A tryptophan sits in a loop of our target, a DUF7668 domain-containing protein, sharing its site with two consecutive prolines, a histidine on a helix and several glutamates. Our binder is a nanobody, numbered sequentially along its chain.

Here is the target: MQSMDCAAVDLVKHVVELLVAGEFDAAAQVASYSRLSAEDIAEAIRSYGCILINPPSHVWQELDVISVAIAAQPTWSVVCNLWTLEEGRSDLSLVCTIAMPAGIDGPSIEIDGIYVR

And here is the starting binder: DVQLVESGGGLVQPGGSLRLSCAYSGSTSNIILMDWYRQAPGKERELVAGIGIGPRPPADSTNYADSVKGRFTISRDSAKNTVYLQMNSLKPEDTAVYYCNAVVLRGNNADDYWGQGTQVTVSS

Modelled complex:
């Protein structure tokens, strides 16, 4: 594996759009599983102290993706730099796990964290 | 609409220098960031350097890819609507098409515009 399905990329993009819009409950619900509550997500972004913006379109062709070789099903770890009004491309990152579960016709996403890198 | 025109590419020997220019025009008031990217044959496009236009990101704030730190310098002349990439101590690994990119902010959305690219070839 070196690239994710377009549907998987779209799912990451959708989560980022929700974060930018401040829709943290929706972001947590889009994930089939989230290690962070909506409140945890909100606090991570608030404590960073910058205003999120949606990134330019080229970002979605350049995501940092690592295949998780030991997983029971096709699985990728994704790091997505968030963009802010103050910085443009920021040090704040969304870290998520994308999987292709057996018996389901689409990707699932888990929000693992929001970190300064 | 933003138009970007790169210039200054060419053939240079290892250890040499080139200065790339990117003139930008059109609806430039919403530009927040100007970047240089490069793409070598068979490789993914990568960010080389970026410069803030201000007030956010702060005017003349800069960032660089690790592979070019200390060798390349991004700068701008706001009166001429031009961004420069001074490339010193060039290596064969720097061979690529270099693209200027302008990031424009509209509400909560960033959008971008690309130039046509300028070829830089570092070869003995």
């Amino acid at each position: 594996m070196q690239s994710m399905d377009c549907a998987a990329v779209d799912l990451v993009k959708h989560v980022v759009e929700l974060l930018v819009a401040g829709e943290f409950d929706a972001a947590a619900q889009v994930a089939s599983y989230s290690r962070l509550s909506a409140e945890d997500i909100a606090e991570a972004i608030r404590s960073y102290g910058c205003i999120l913006i949606n990134p330019p379109s080229h970002v979605w062709q350049e995501l940092d993706v690592i295949s998780v070789a030991i997983a029971a099903q096709p699985t990728w770890s994704v790091v997505c730099n968030l963009w802010t009004l103050e910085e443009g491309r920021s040090d704040l990152s969304l870290v998520c796990t994308i999987a292709m579960p057996a018996g389901i016709d689409g990707p699932s996403i888990e929000i693992d964290g929001i970190y300064v890198r | 609409d933003v138009q970007l025109v790169e210039s200054g590419g060419g053939l240079v020997q290892p250890g040499g220098s080139l200065r790339l220019s990117c003139a930008y025009s059109g609806s430039t008031s919403n530009i927040i960031l100007m970047d240089w990217y490069r793409q070598a044959p068979g490789k993914e496009r990568e960010l080389v350097a970026g410069i803030g236009i201000g007030p956010r990101p702060p005017a003349d704030s800069t960032n660089y890819a690790d592979s070019v730190k200390g060798r390349f310098t991004i700068s701008r002349d706001s009166a001429k609507n031009t961004v420069y990439l001074q490339m010193n101590s060039l290596k064969p690994e720097d061979t690529a098409v270099y693209y200027c990119n302008a990031v424009v902010l509209r509400g909560n959305n960033a959008d971008d515009y690309w130039g046509q690219g300028t070829q830089v070839t570092v070869s003995s």

Every structure and every verdict on binding comes from computation, not measurement.

That tryptophan is target W83, and the binder meets it with L33 from CDR1 and V103 from CDR3. Further along CDR3, N108 and A110 form backbone-to-backbone hydrogen bonds with target N54. CDR2 reaches target L85, E86 and E87, while framework residues Y37 and W114 lie against target H58. Each variant is made from the best design so far, which we call the parent sequence.

We begin with P58Y+L105F. Binder P58, in CDR2, has no lasting contact, while L105 rests on target I53 and L85. Under these edits, predicted binding is far worse. The variant cannot be placed reliably, so we can only suspect that a rigid ring fits poorly where the leucine sat.

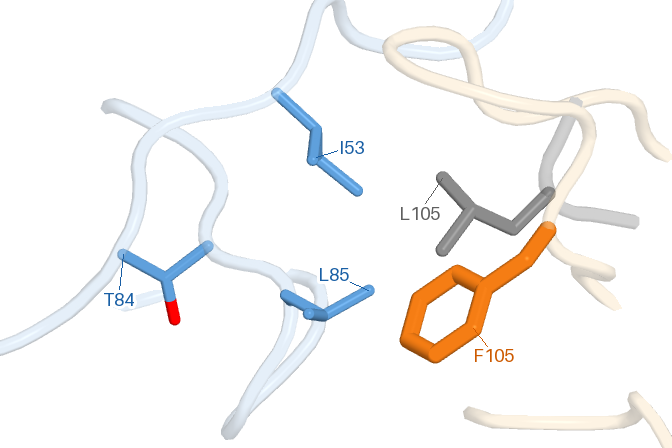
L105F is shown near target I53, T84 and L85, with the old side chain gray, the new one orange and the target's residues blue. Only one of the repeated predictions is pictured each time, with dashes for its possible hydrogen bonds; the discussion ignores those that don't recur across predictions.

Next is P58A+D112Y, pairing that proline with binder D112, which lies against target P56 and H58. Computed against the parent sequence, the outcome is strongly negative for binding. No dependable arrangement emerges. Tyrosine may be too bulky there, though losing the proline could also loosen CDR2.

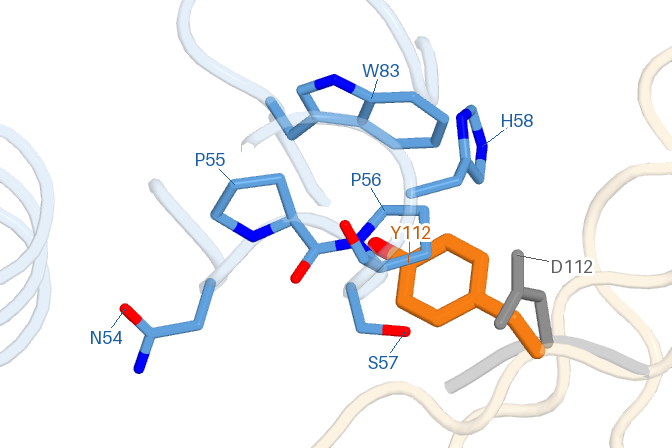
D112Y is overlaid on the parent's pose, near target P56, S57 and H58.

In V103M+A110S, the binder's valine touches target W83, and its alanine sits against target P55 and P56. With these installed, we expect a far inferior binder. The model finds no convincing fit; perhaps these ring surfaces prefer compact, nonpolar partners.

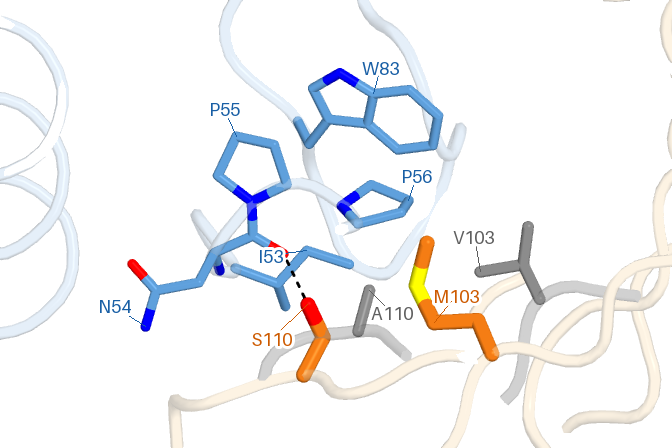
V103M+A110S appears with target N54, P55, P56 and W83.

L105M+A110L changes the binder leucine on target I53 and L85, along with the alanine beside the target's prolines. So, against the parent sequence, this variant is predicted to bind much more weakly. Its placement is uncertain, but where two backbones come close enough to hydrogen-bond, a leucine at 110 may lack room.

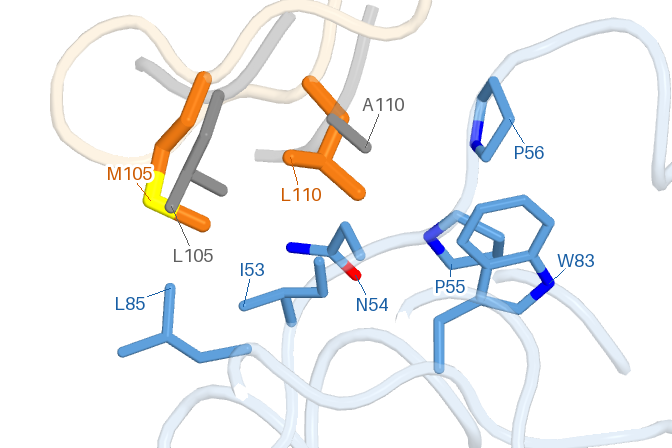
L105M+A110L is overlaid on the parent's pose, near target I53, P55, P56 and L85.

Now take L105I+D111N. Binder L105 again starts on target I53 and L85, and D111 only grazes target P56. Under this pair, modelled binding is worse, with no trustworthy geometry. Moving the side chain's branch point or removing a charge could each be responsible.

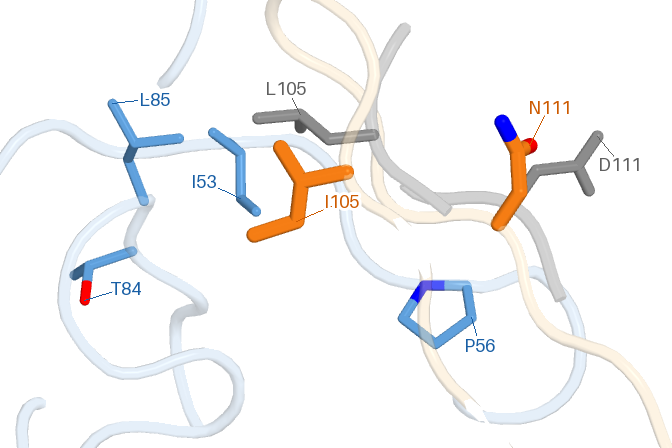
L105I+D111N appears with target I53, P56 and L85.

R56P+V103I replaces the binder arginine that touches target L85 and forms a salt bridge with E86, plus the valine on target W83. The computed outcome is negative for binding, and the contacts are unresolved. Proline may constrain CDR2 awkwardly, or isoleucine's extra carbon may crowd the tryptophan.

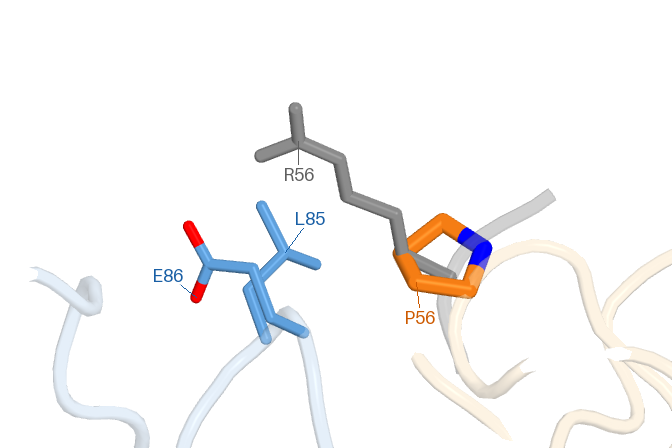
R56P is shown beside target L85 and E86.

R56S+N108L changes that same salt-bridging arginine, and binder N108, which holds target N54 through its backbone. With these installed, the prediction is a superior binder, and it becomes the parent sequence. L108 keeps the backbone bond and adds hydrophobic contact with target V20 and I53. S56 touches target E86 without a salt bridge, and binder L105 lets go of target L85. The new nonpolar contact plausibly outweighs those losses, although we cannot separate the two edits.

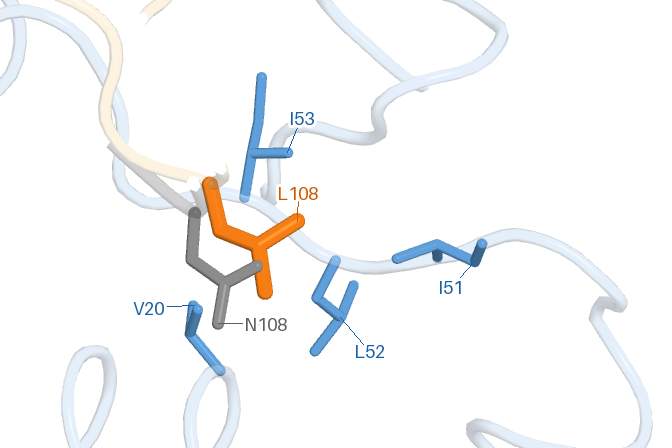
N108L is shown with target V20, I51, L52 and I53.

In P57R+D112N, the binder's proline leans on target E87, and its aspartate, against target P56 and H58, now also hydrogen-bonds to S57. Versus the parent sequence, the variant is predicted to bind more weakly. Yet R57 touches target E86 and E87 and bonds to the E87 backbone, while N112 stays in place and bonds to H58 instead. Further contacts appear elsewhere, so the contacts do not explain the decline.

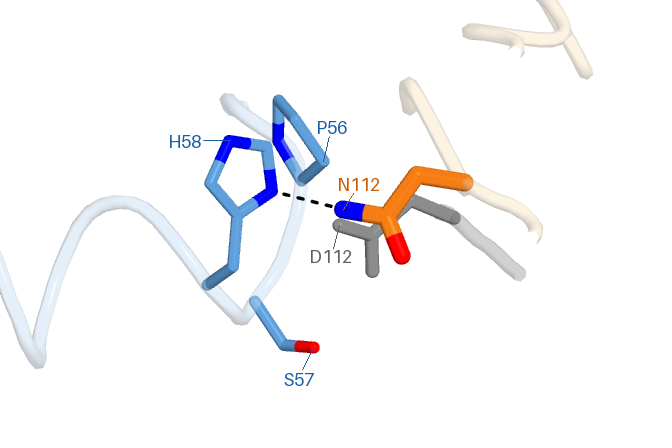
D112N is shown with target P56, S57 and H58.

I32F is a single edit in CDR1, where the isoleucine has no consistent partner on the target. Under I32F, predicted binding is better, and we carry it forward. The ring reaches target I53, L85 and G88, probably covering a nonpolar patch that isoleucine was too short to span. The binder adjusts around it: Y37 meets target H58, V103 meets target P56, and S56 bonds to the backbone of target L85, while L33 leaves target W83.

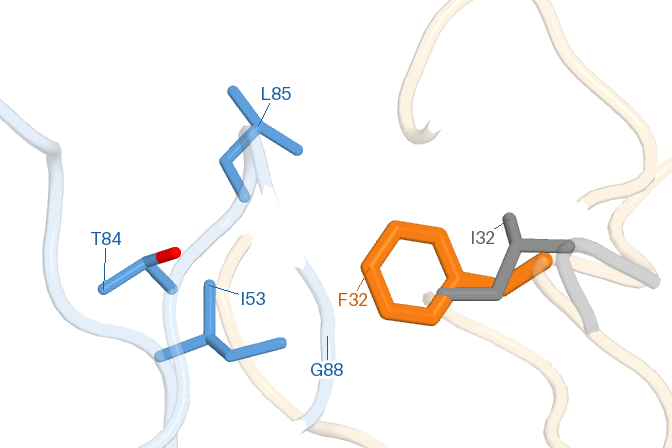
I32F is shown among target I53, T84, L85 and G88.

D112Q also comes alone, replacing the aspartate that rests on target P56 and H58. Computed against the new parent sequence, it is strongly negative for binding. The binder has no well-defined position. Glutamine is both longer and uncharged, and either difference could matter beside the histidine.

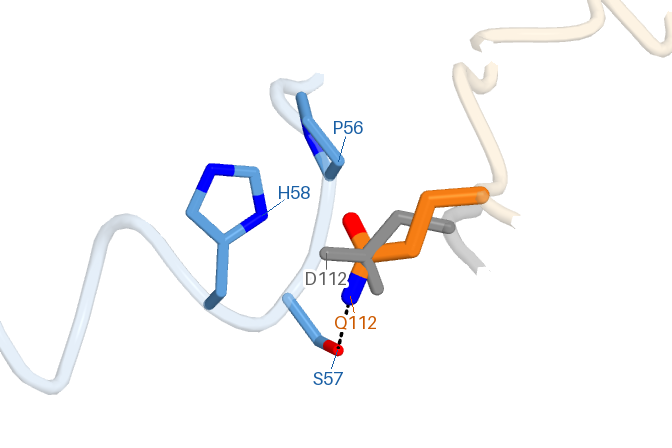
D112Q appears beside target P56, S57 and H58.

Consider S56T+L105F. Binder S56 hydrogen-bonds to the backbone of target L85, and L105 touches target I53. With both edits installed, we expect a much poorer binder. There is no reliable complex to inspect. Phenylalanine at 105 has now fared badly with two different companions, which casts suspicion on it without clearing the threonine.

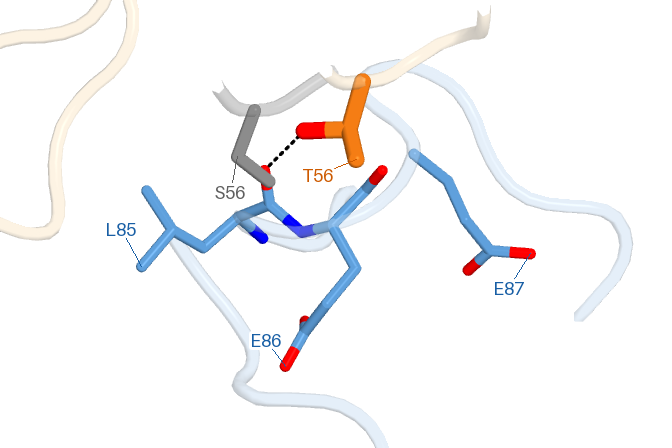
S56T is shown near target L85, E86 and E87.

L108F+D112E enlarges two binder residues, the leucine on target V20 and I53 and the aspartate on target P56 and H58. Set beside the parent sequence, the variant binds more weakly in the model. F108 keeps its backbone bond but shifts to target I51, and E112 adds hydrogen bonds to target S57 and H58. Meanwhile binder F32 loses target L85, and V103 loses target P56 and W83. The added bonds apparently do not repay the disturbed packing.

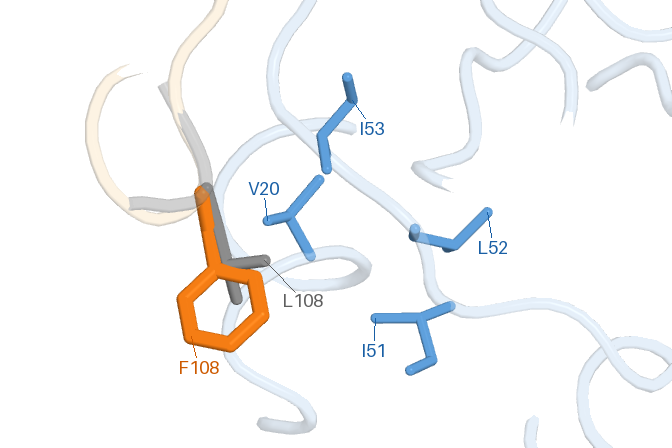
L108F appears with target V20, I51, L52 and I53.

L108S+A110Y alters both binder residues that pair with the backbone of target N54; the leucine also covers target V20 and I53, and the alanine P55 and P56. Under these edits, computed binding is far worse. No clear binding mode survives. Serine probably gives up hydrophobic contact, and tyrosine may crowd the prolines.

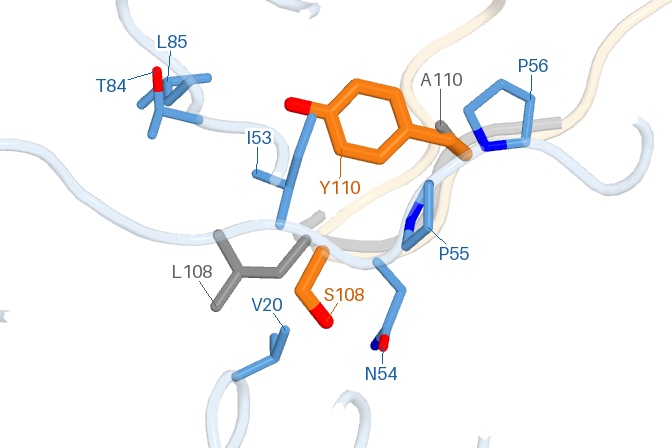
L108S+A110Y is overlaid on the parent's pose, near target V20, I53, N54, P55 and P56.

L108D+D112L swaps the binder's leucine on target V20 and I53 with its aspartate on target P56 and H58. The computed effect on binding is sharply negative, and the arrangement is uncertain. Overall composition is unchanged, so location is the likely trouble: a charge would face a greasy patch, and a hydrocarbon would face the polar histidine.

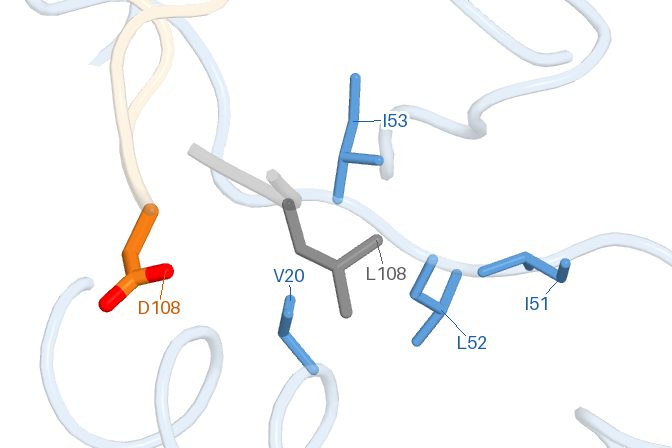
L108D is overlaid on the parent's pose, near target V20, I51, L52 and I53.

L105M+L108P replaces the two binder leucines that share target I53, the second also reaching V20. With these installed, the model gives a far inferior binder. M105 touches target I53 and L85, but P108 loses V20 and I53, retaining just the backbone bond to N54. Binder F32, V103 and A110 lose target L85, P56 and P55 respectively, which suggests that a change in this loop unsettles the wider interface.

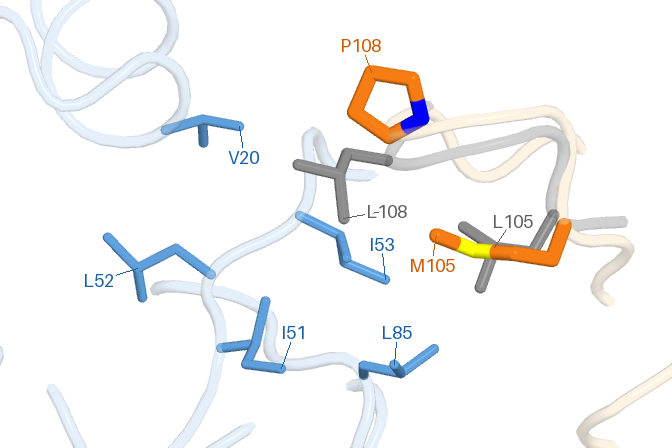
L105M+L108P is shown with target V20, I53 and L85.

F32L+L108N changes the binder ring on target I53, L85 and G88, and returns the leucine on target V20 and I53 to asparagine. Compared with the parent sequence, predicted binding is much weaker. We cannot assign new contacts, but both edits would be expected to reduce the hydrophobic cover around I53.

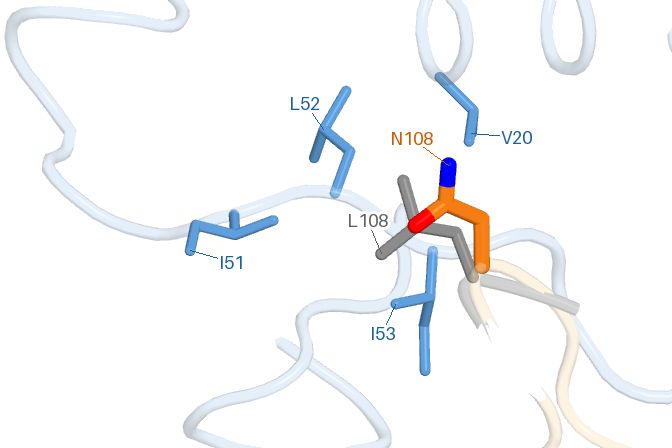
L108N appears near target V20, I51, L52 and I53.

Now D112Y comes by itself, at the aspartate lying on target P56 and H58. Under this edit, predicted binding is far worse, and no credible fit is found. Here the tyrosine alone is sufficient, presumably through its bulk, the lost charge, or both.

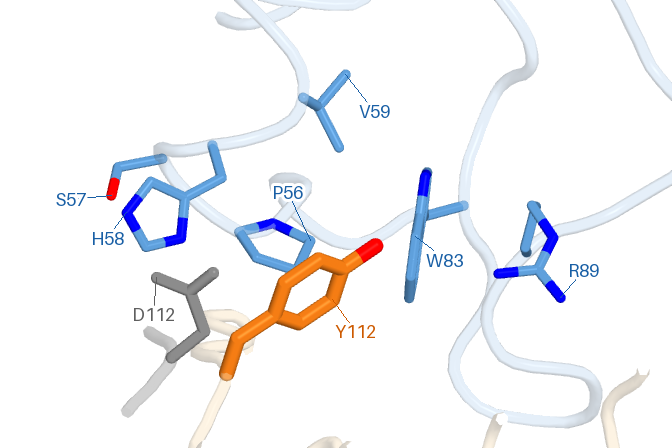
D112Y is shown with target P56, H58, W83 and R89.

In G52F+N101S, binder G52 in CDR2 makes no regular contact, and N101 in CDR3 just brushes target H58. Computed against the parent sequence, the outcome is positive for binding, and both edits are kept. F52 lies along target E86, E87 and G88, while S101 has no persistent partner. Binder L33 regains target W83 and binder P55 meets target L85, though S56 loses its hydrogen bond and P57 leaves target E87. The ring plausibly fills empty space against this loop, but the serine may help indirectly.

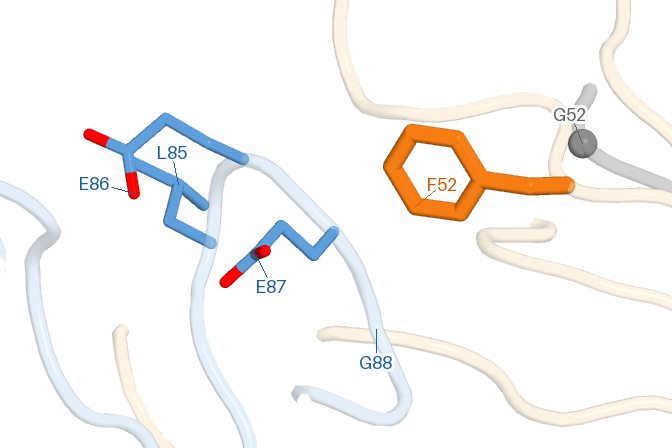
G52F is shown beside target L85, E86, E87 and G88.

That makes I32F+G52F+R56S+N101S+N108L our best design, with a confidently modelled interface and predicted binding far better than at the start.

Here is its sequence: DVQLVESGGGLVQPGGSLRLSCAYSGSTSNIFLMDWYRQAPGKERELVAGIFIGPSPPADSTNYADSVKGRFTISRDSAKNTVYLQMNSLKPEDTAVYYCSAVVLRGLNADDYWGQGTQVTVSS

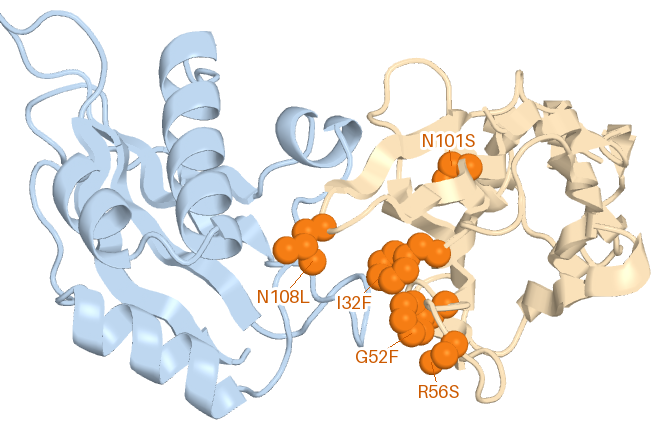
The whole final complex has the target in pale blue and the binder in pale orange, with side chains that differ from the start as orange spheres.

So what does this target want? The predictions favor hydrophobic cover around target I53: phenylalanine at binder 32, which helps as a lone edit, and leucines at 105 and 108. They favor a CDR3 whose backbone pairs with target N54, with a small alanine at 110 against the prolines and a compact valine at 103 against P56 and W83. Near target H58 they prefer a short, acidic aspartate at 112, accompanied by binder Y37 and W114. Along target E86 to G88 they favor phenylalanine at 52, seen only together with serine at 101. In that design binder D35 forms a salt bridge with target R89, while the original bridge from position 56 appears dispensable.

The predictions argue most directly against replacing D112. They also discourage larger residues at 103 and 110 and substitutes for either leucine, although that evidence comes from paired edits. And they caution against accepting extra hydrogen bonds at the expense of the nonpolar packing already in place.